# A nanobody against ribosomal protein uL30

The surface covered by this nanobody combines a helix face, neighbouring strands and adjoining loops of uL30, a protein of the bacterial large ribosomal subunit. All structures and binding effects described here are computational predictions, not measurements.

Target sequence: MAEAKTNQLKITQVRSTIGARWRQRESLRTLGLRKIRQSVIRDDTPQTRGLIATVHHLVQVEDA

Starting nanobody: EVQLVESGGGLVQPGGSLRLSCAASGFTFSTNSIAWFRQAPGKEREGVSGITISSGTTYYADSVKGRFTISSDNAKNTVYLQMNSLRPEDTAVYYCARFIPTPDGILYPNLVLYWGKGTLVTVSS

Structure prediction before any mutation:
């Protein structure tokens, strides 16, 4: 049960997937990002942070 | 709301020391990572040092290794940057930042979740 305050992250795809490796494409898919300038809101969890790290040069993040 | 309040900036002679402080609120301090970035006039913001609070893991840019030390006081939700042996090229606005660390240990500005307002450090005779 999540009793702690969990910040939310706004994750925006800022570069295309052209030339991206399959793991990077898969991480974007898991985040729900499919195209440039698309943004998603996700909970700030270790799992989400791991996905962001995998695609760090394709996205920009901020507190939502 | 997230807040990062920097303090401790000022004017110091080359070779001198300063200690910067960053008081954090609005997020769970113990599970987060806090970094210092700096921006000199006409240059891009660059990562200086960071710390992952839960593990105590520290990060340093090559240009500051051995001169700067990052630490935290978890009871006060505060991160410190002890800057020793300061050089004129260290002159910049220093920003406290909440960030997402990567395994390569590099401080990426695009992974900064929140930027503080900055504190000016001037190293000049």
């Amino acid at each position: 049960m999540a009793e702690a305050k969990t910040n939310q992250l706004k994750i925006t795809q800022v570069r295309s997937t052209i030339g991206a490796r399959w793991r990077q494409r898969e991480s974007l898919r898991t985040l729900g990002l499919r195209k440039i300038r698309q943004s998603v809101i996700r909970d700030d969890t270790p799992q989400t942070r791991g996905l962001i790290a995998t695609v760090h040069h394709l996205v920009q993040v901020e507190d939502a | 709301e997230v807040q990062l309040v920097e303090s401790g900036g000022g004017l110091v002679q080359p070779g001198g020391s300063l200690r910067l402080s960053c008081a954090a609120s609005g997020f769970t301090f113990s599970t987060n990572s806090i970094a210092w970035f700096r921006q000199a006039p006409g240059k891009e913001r660059e990562g200086v040092s960071g710390i992952t609070i839960s593990s105590g893991t520290t990060y340093y840019a090559d240009s500051v290794k051995g001169r700067f030390t990052i630490s935290s006081d978890n009871a006060k939700n505060t991160v410190y940057l002890q800057m020793n042996s300061l050089r004129p090229e260290d002159t910049a606005v220093y920003y406290c930042a909440r960030f997402i660390p990567t395994p390569d240990g590099i401080l990426y500005p695009n992974l900064v979740l929140y930027w503080g307002k900055g504190t000016l450090v001037t190293v000049s005779s």

Residues are numbered sequentially along each chain, without an antibody numbering scheme. At the outset, the binder's CDR3 lies against target Arg49, Ile52, Ala53 and His56 on the helix, forms backbone hydrogen bonds with Val61 and Asp63 on a strand, and makes salt bridges with Asp44 and Asp63. CDR1 reaches target Asn7 and Arg49. Each candidate is built on, and compared with, the best design so far, called the parent.

## His56 and the strand edge

The first candidate carries Tyr108Arg, at a CDR3 position where tyrosine packs against target His56. The predicted effect on binding is positive, and the candidate becomes the parent. Arginine still lies against His56 and also hydrogen-bonds to it. Its long chain and polar tip probably let it serve both purposes.

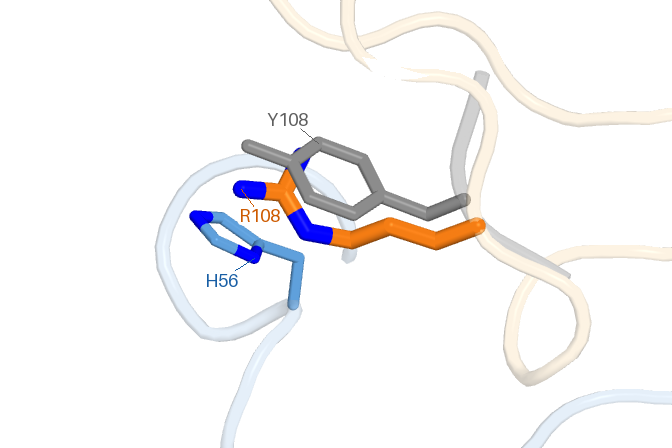
Tyr108Arg beside target His56, with the old side chain in gray, the new one in orange and target residues in blue. Here and below, any dashes link polar atoms that lie close in one sampled model; some don't hold up in repeat predictions, and the text doesn't count them.

The next combines Phe27Val, Thr28Lys and Leu113Ser. The two CDR1 residues only graze target Asn7, while Leu113 in CDR3 packs on target Leu9, Val61 and Glu62 and forms a backbone hydrogen bond with Asp63. This variant is predicted to bind better and is kept. Ser113 gives up Leu9 and Val61, but retains the backbone bond, lies against Glu62 and Asp63, and adds a hydrogen bond to Asp63. Val27 still grazes Asn7, Lys28 has no steady partner, and binder Gly26 loses its bond to Asn7. A hydroxyl plausibly suits the acidic strand end, although no single replacement can be credited.

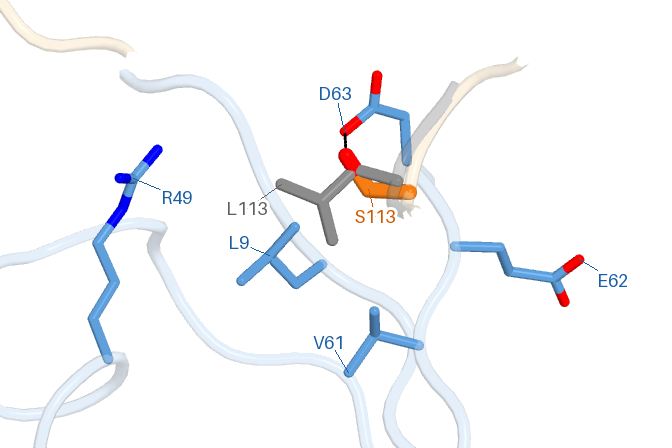
Leu113Ser with target Leu9, Arg49, Val61, Glu62 and Asp63.

## Around Arg49 and Ile52

Thr31Asn replaces a CDR1 residue that just brushes target Arg49. Relative to the parent, it leaves the predicted association about the same and is not retained. Asn31 makes a backbone hydrogen bond to Arg49, which may gain little over the bonds to water that it displaces.

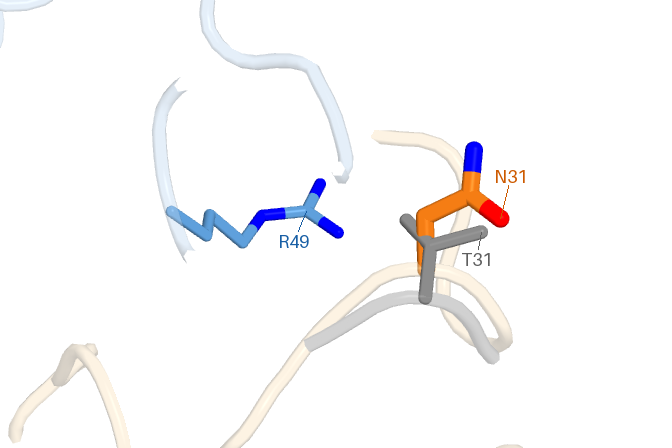
Thr31Asn next to target Arg49.

Ile100Leu changes the CDR3 residue that packs on target Arg49 and Ile52. Its computed effect on binding is negative, so the parent stands. Leu100 contacts target Val61 instead, and binder Thr102 loses its packing on His56. The two isomers have similar size and hydrophobicity, so shape is the likely cause: isoleucine branches at the β-carbon, next to the backbone, and leucine one carbon further out.

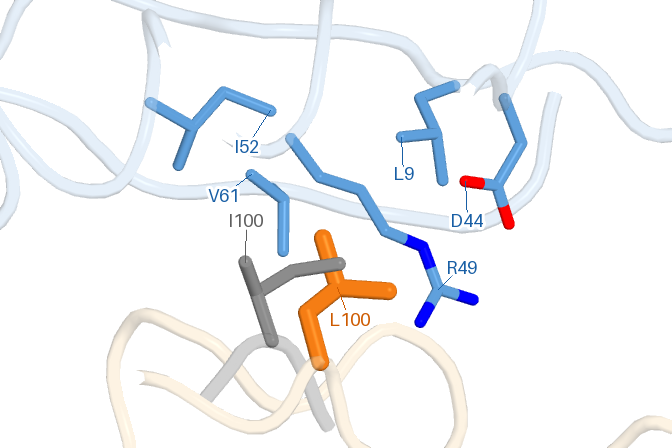
Ile100Leu among target Leu9, Asp44, Arg49, Ile52 and Val61.

Arg98Lys is then paired with Ile100Ser. In the parent, Arg98 of CDR3 forms salt bridges with target Asp44 and Asp63, despite the like charge of Arg49 nearby, and Ile100 rests on the helix. The variant is predicted to bind far worse and is dropped. No reliable pose emerges. Lysine may span two carboxylates less well than arginine's broad guanidinium group, and serine offers little nonpolar surface, but their contributions cannot be separated.

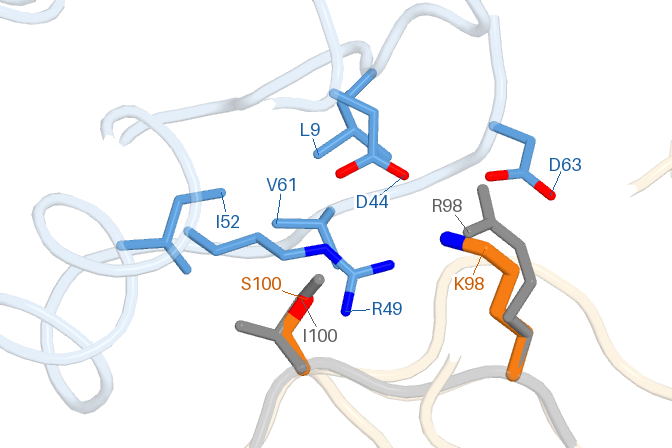
Arg98Lys and Ile100Ser laid onto the parent's pose, with target Asp44, Arg49, Ile52 and Asp63.

Another candidate carries Ile34Met, Ile100Phe and Ser113Thr. Ile34 in CDR1 has no steady target contact, Ile100 lies on target Arg49 and Ile52, and Ser113 bonds to Asp63. Together the replacements greatly weaken the predicted association and are discarded. The binder cannot be placed with confidence. A phenyl ring may be too bulky at position 100, though either of the other changes could contribute.

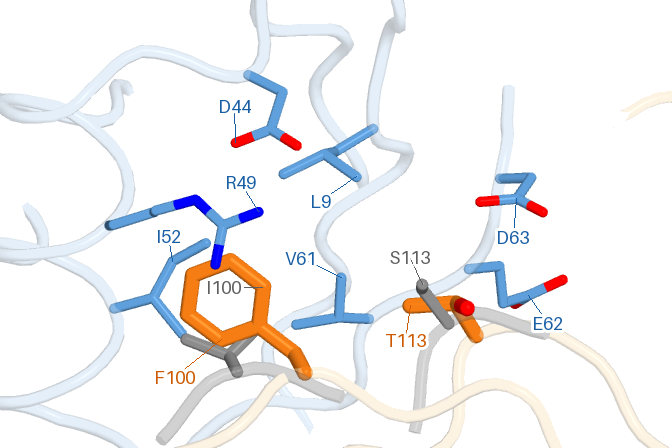
Ser113Thr and Ile100Phe with target Arg49, Ile52, Glu62 and Asp63.

Asn32Ser alters a CDR1 residue that hydrogen-bonds to target Arg49 in the starting design but has no steady contact in the parent. The predicted effect on binding is positive, and this becomes the new parent. Ser32 has no steady partner either, while binder framework residue Val2 now packs on target Asp63. The local contacts do not explain the gain, which may reflect a small adjustment of the loop.

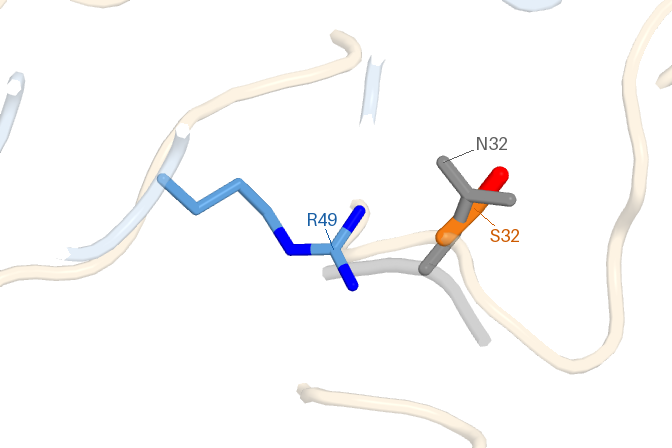
Asn32Ser near target Arg49.

## The acidic patch and the N-terminal loop

Thr31Trp and Ser113Arg replace a marginal contact with target Arg49 and the serine that bonds to Asp63. The variant is expected to bind far worse and is set aside. Trp31 finds no steady partner. Arg113 keeps the backbone bond, reaches target Leu9 and forms salt bridges with Asp44 and Asp63, but sits close to the positive Arg49. Meanwhile, binder Arg98 loses Asp44, Val2 loses Asp63, and Ile100 exchanges Ile52 for Leu9. The second arginine appears to compete with Arg98, so its salt bridges may come at the expense of existing contacts. The tryptophan's share of the loss is unresolved.

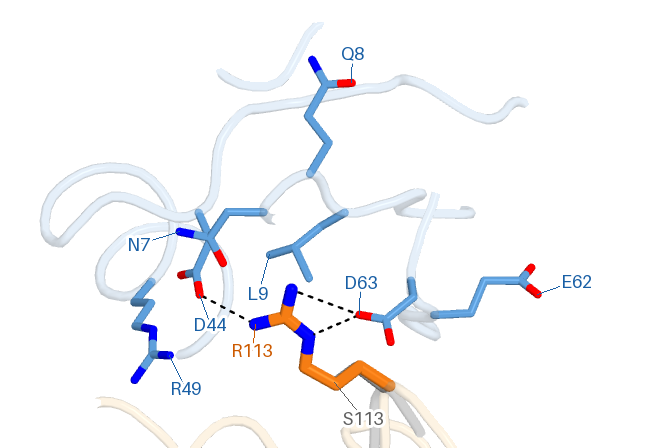
Ser113Arg with target Leu9, Asp44, Arg49, Glu62 and Asp63.

Lys28Arg exchanges a CDR1 residue that now lightly touches target Asn7. The modelled association is essentially unaltered, and lysine stays. Arg28 gains a salt bridge with target Glu3 and a backbone hydrogen bond to Asn7. Contacts so near the target's N-terminus may be too exposed and mobile to add much.

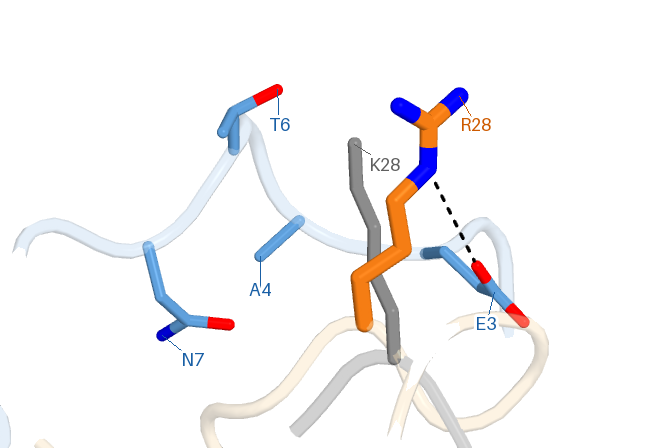
Lys28Arg with target Glu3, Ala4, Thr6 and Asn7.

## CDR3 across the helix and strand

The next candidate combines Ile100Gln, Arg108Tyr and Tyr114Arg. In the parent, Ile100 packs on target Arg49 and Ile52, Arg108 packs on and bonds to His56, and Tyr114 grazes Asp63. The predicted effect on binding is strongly negative, and none is kept. Gln100 leaves the helix for target Leu9, Tyr108 packs on His56 without the hydrogen bond, and Arg114 remains marginal. Binder Leu111 picks up Ile52 and Ser113 picks up Val61. Undoing the favorable change at 108 probably costs something, and a polar residue at 100 may add to the loss.

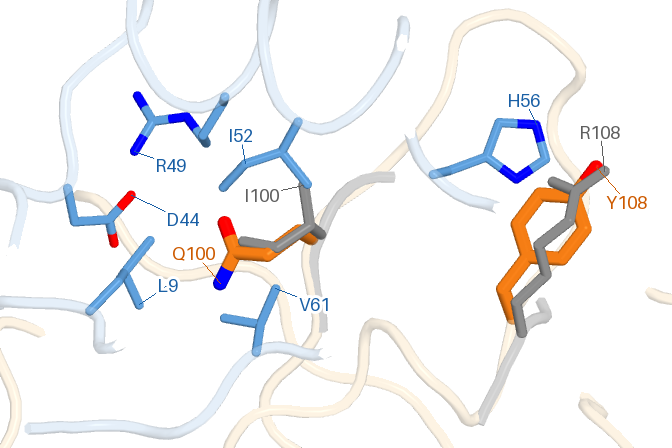
Ile100Gln and Arg108Tyr with target Leu9, Arg49, Ile52 and His56.

Leu111Tyr and Ser113Gly act on a residue packed against target His56 and on the serine lying along Glu62 and Asp63. This variant is predicted to bind much worse and is dropped. It yields no dependable pose. Tyrosine may crowd the helix, while glycine removes a hydroxyl and could loosen the backbone that pairs with the strand.

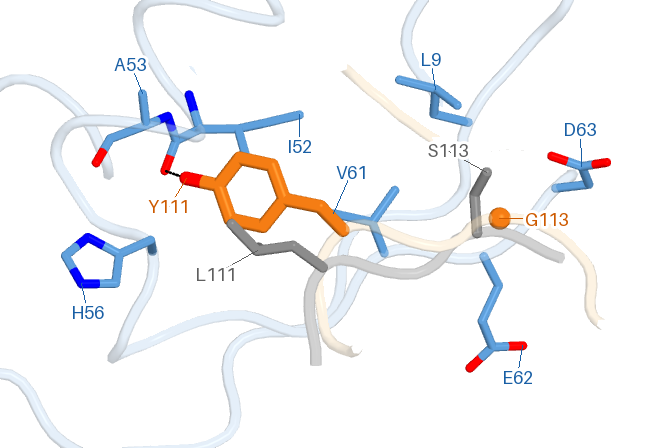
Leu111Tyr and Ser113Gly with target His56, Val61, Glu62 and Asp63.

Arg98Asn, Thr102Val and Tyr114Ile are introduced together. Arg98 bridges target Asp44 and Asp63, Thr102 packs on Ala53 and His56, and Tyr114 has only a glancing contact with Asp63. Relative to the parent, they sharply weaken the computed association and are not adopted. The arrangement of the complex is uncertain. Loss of the charge at 98 is a plausible cause, since asparagine cannot form either salt bridge, but it is not tested alone.

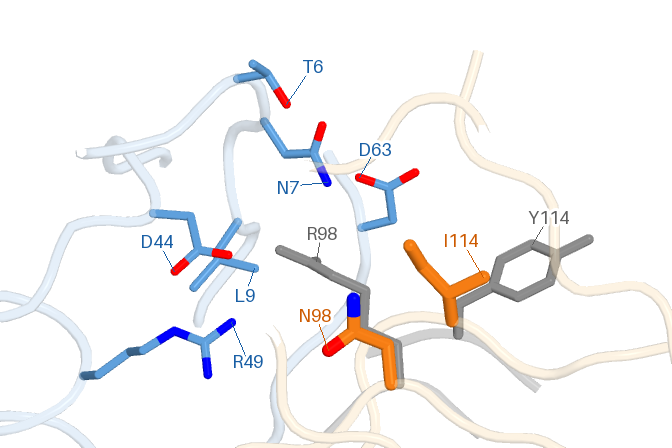
Arg98Asn and Tyr114Ile with target Asp44, Arg49 and Asp63.

Val27Ala, Arg98Lys and Leu111Ile follow. Val27 currently has no steady contact, Arg98 engages the two target aspartates, and Leu111 rests on His56. The effect on binding is predicted to be strongly negative, so the parent remains. Again there is no trustworthy pose. Both candidates with Lys98 fare badly, suggesting that positive charge alone is insufficient, although each carries other replacements.

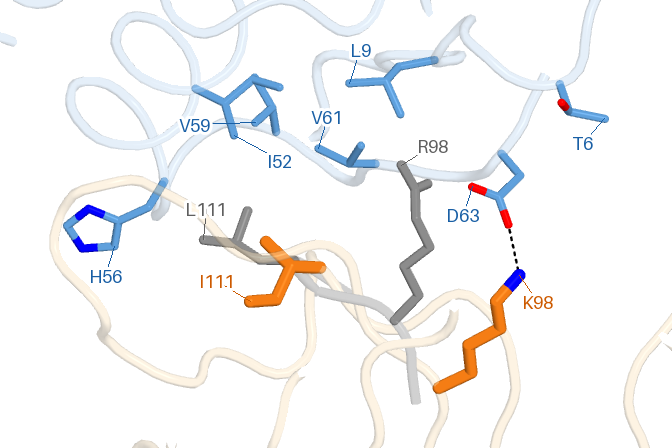
Arg98Lys and Leu111Ile with target Ile52, His56, Val61 and Asp63.

Thr102Arg and Ser113Val change the threonine on target Ala53 and His56 and the serine bonded to Asp63. The variant is modelled as a worse binder and is not kept. The pose shifts, with Arg102 scarcely reaching the helix, binder Ile100 leaving Ile52 and Arg108 losing His56 altogether. Val113 adds packing on target Leu9 and Val61 but retains only the backbone bond to Asp63. Binder Thr31 and Ser32 gain bonds to Asn7, and Tyr114 packs on Asp63. These gains apparently do not offset the lost helix contacts, which a long side chain at 102 may disrupt.

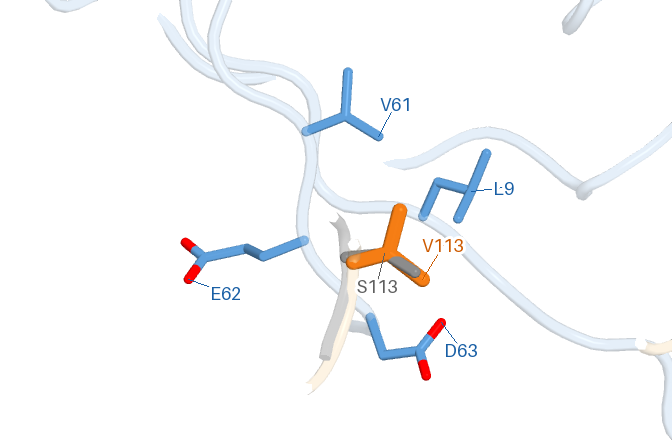
Ser113Val with target Leu9, Val61, Glu62 and Asp63.

## CDR1 and nearby CDR3 positions

Thr31Asn returns alongside Ile100Val. Thr31 brushes target Arg49, and Ile100 packs on Arg49 and Ile52. The pair strengthens the predicted association, and both pass into the new parent. Val100 preserves both helix contacts, consistent with a preference for β-branching. Asn31 now hydrogen-bonds to Arg49 and to the backbone of target Asp44. Because Thr31Asn alone is neutral in an earlier parent, its value may depend on Val100 or Ser32, or the valine may supply the gain itself.

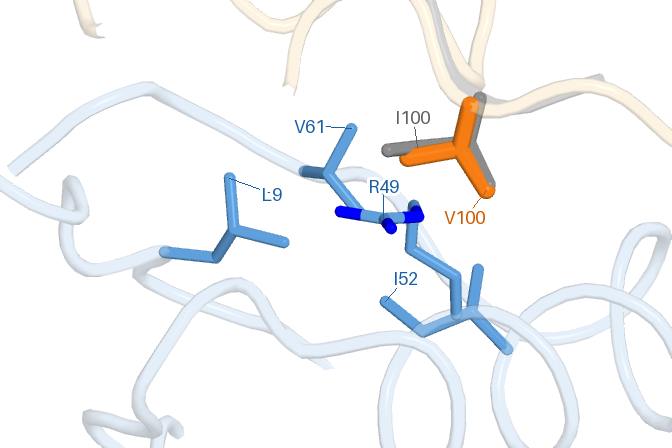
Ile100Val with target Leu9, Arg49, Ile52 and Val61.

Gly26Asn, Val27Asp and Val112Thr form a further candidate. In this parent, Gly26 again makes a backbone hydrogen bond to target Asn7, Val27 packs on Asn7, and Val112 in CDR3 skims Val61. The computed effect on binding is strongly negative, and the parent is retained. No convincing pose is obtained. CDR1 may need glycine's backbone freedom at 26 or a nonpolar residue at 27, but neither is tested separately.

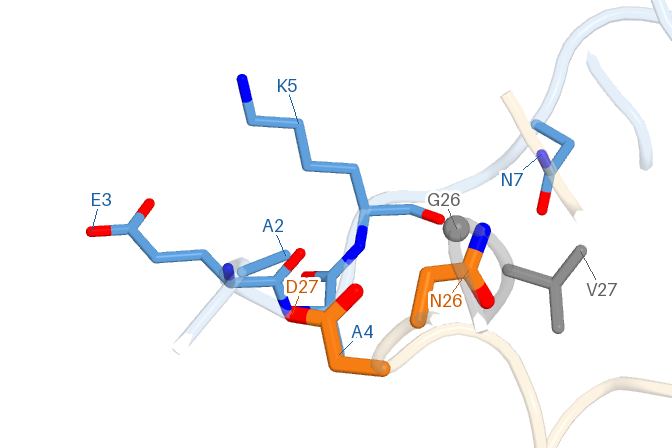
Val27Asp and Gly26Asn laid onto the parent's pose, with target Glu3, Ala4, Lys5 and Asn7.

## The interface as a whole

The best design carries Phe27Val, Thr28Lys, Thr31Asn, Asn32Ser, Ile100Val, Tyr108Arg and Leu113Ser. It is predicted to bind far better than the starting nanobody, with a confidently modelled interface.

Final nanobody: EVQLVESGGGLVQPGGSLRLSCAASGVKFSNSSIAWFRQAPGKEREGVSGITISSGTTYYADSVKGRFTISSDNAKNTVYLQMNSLRPEDTAVYYCARFVPTPDGILRPNLVSYWGKGTLVTVSS

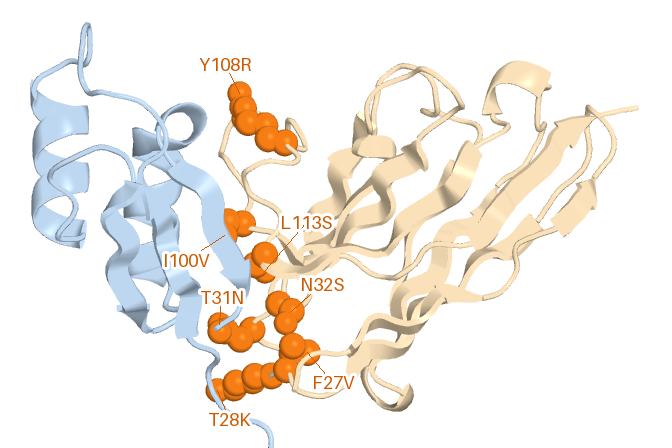
The final complex, with the target in pale blue, the binder in pale orange and side chains that differ from the start as orange spheres.

On the target helix, the predictions favor a compact, β-branched, nonpolar residue at binder position 100 against Arg49 and Ile52. They also favor Arg108, which both packs on and hydrogen-bonds to target His56. Binder Thr102 and Leu111 complete this face, and every candidate that alters them fares worse, though always with other replacements present.

Along the strand, binder Asn110, which is never varied, bonds to the backbone of target His56, Val59 and Val61. The favored arrangement at the acidic end is a small hydroxyl-bearing serine at 113 beside target Asp63, with Arg98 bridging Asp44 and Asp63. In CDR1, the best design has Gly26, Val27 and Lys28 against target Asn7, the polar Asn31 between Asp44 and Arg49, and the small Ser32.

The predictions argue against leucine at 100 and, less directly, against aromatic or polar residues there, replacing Arg98, a competing arginine at 113, or extra bulk at 102 and 111. Additional hydrogen bonds and salt bridges do not reliably improve predicted binding, particularly when they lie at the periphery or displace contacts with the helix.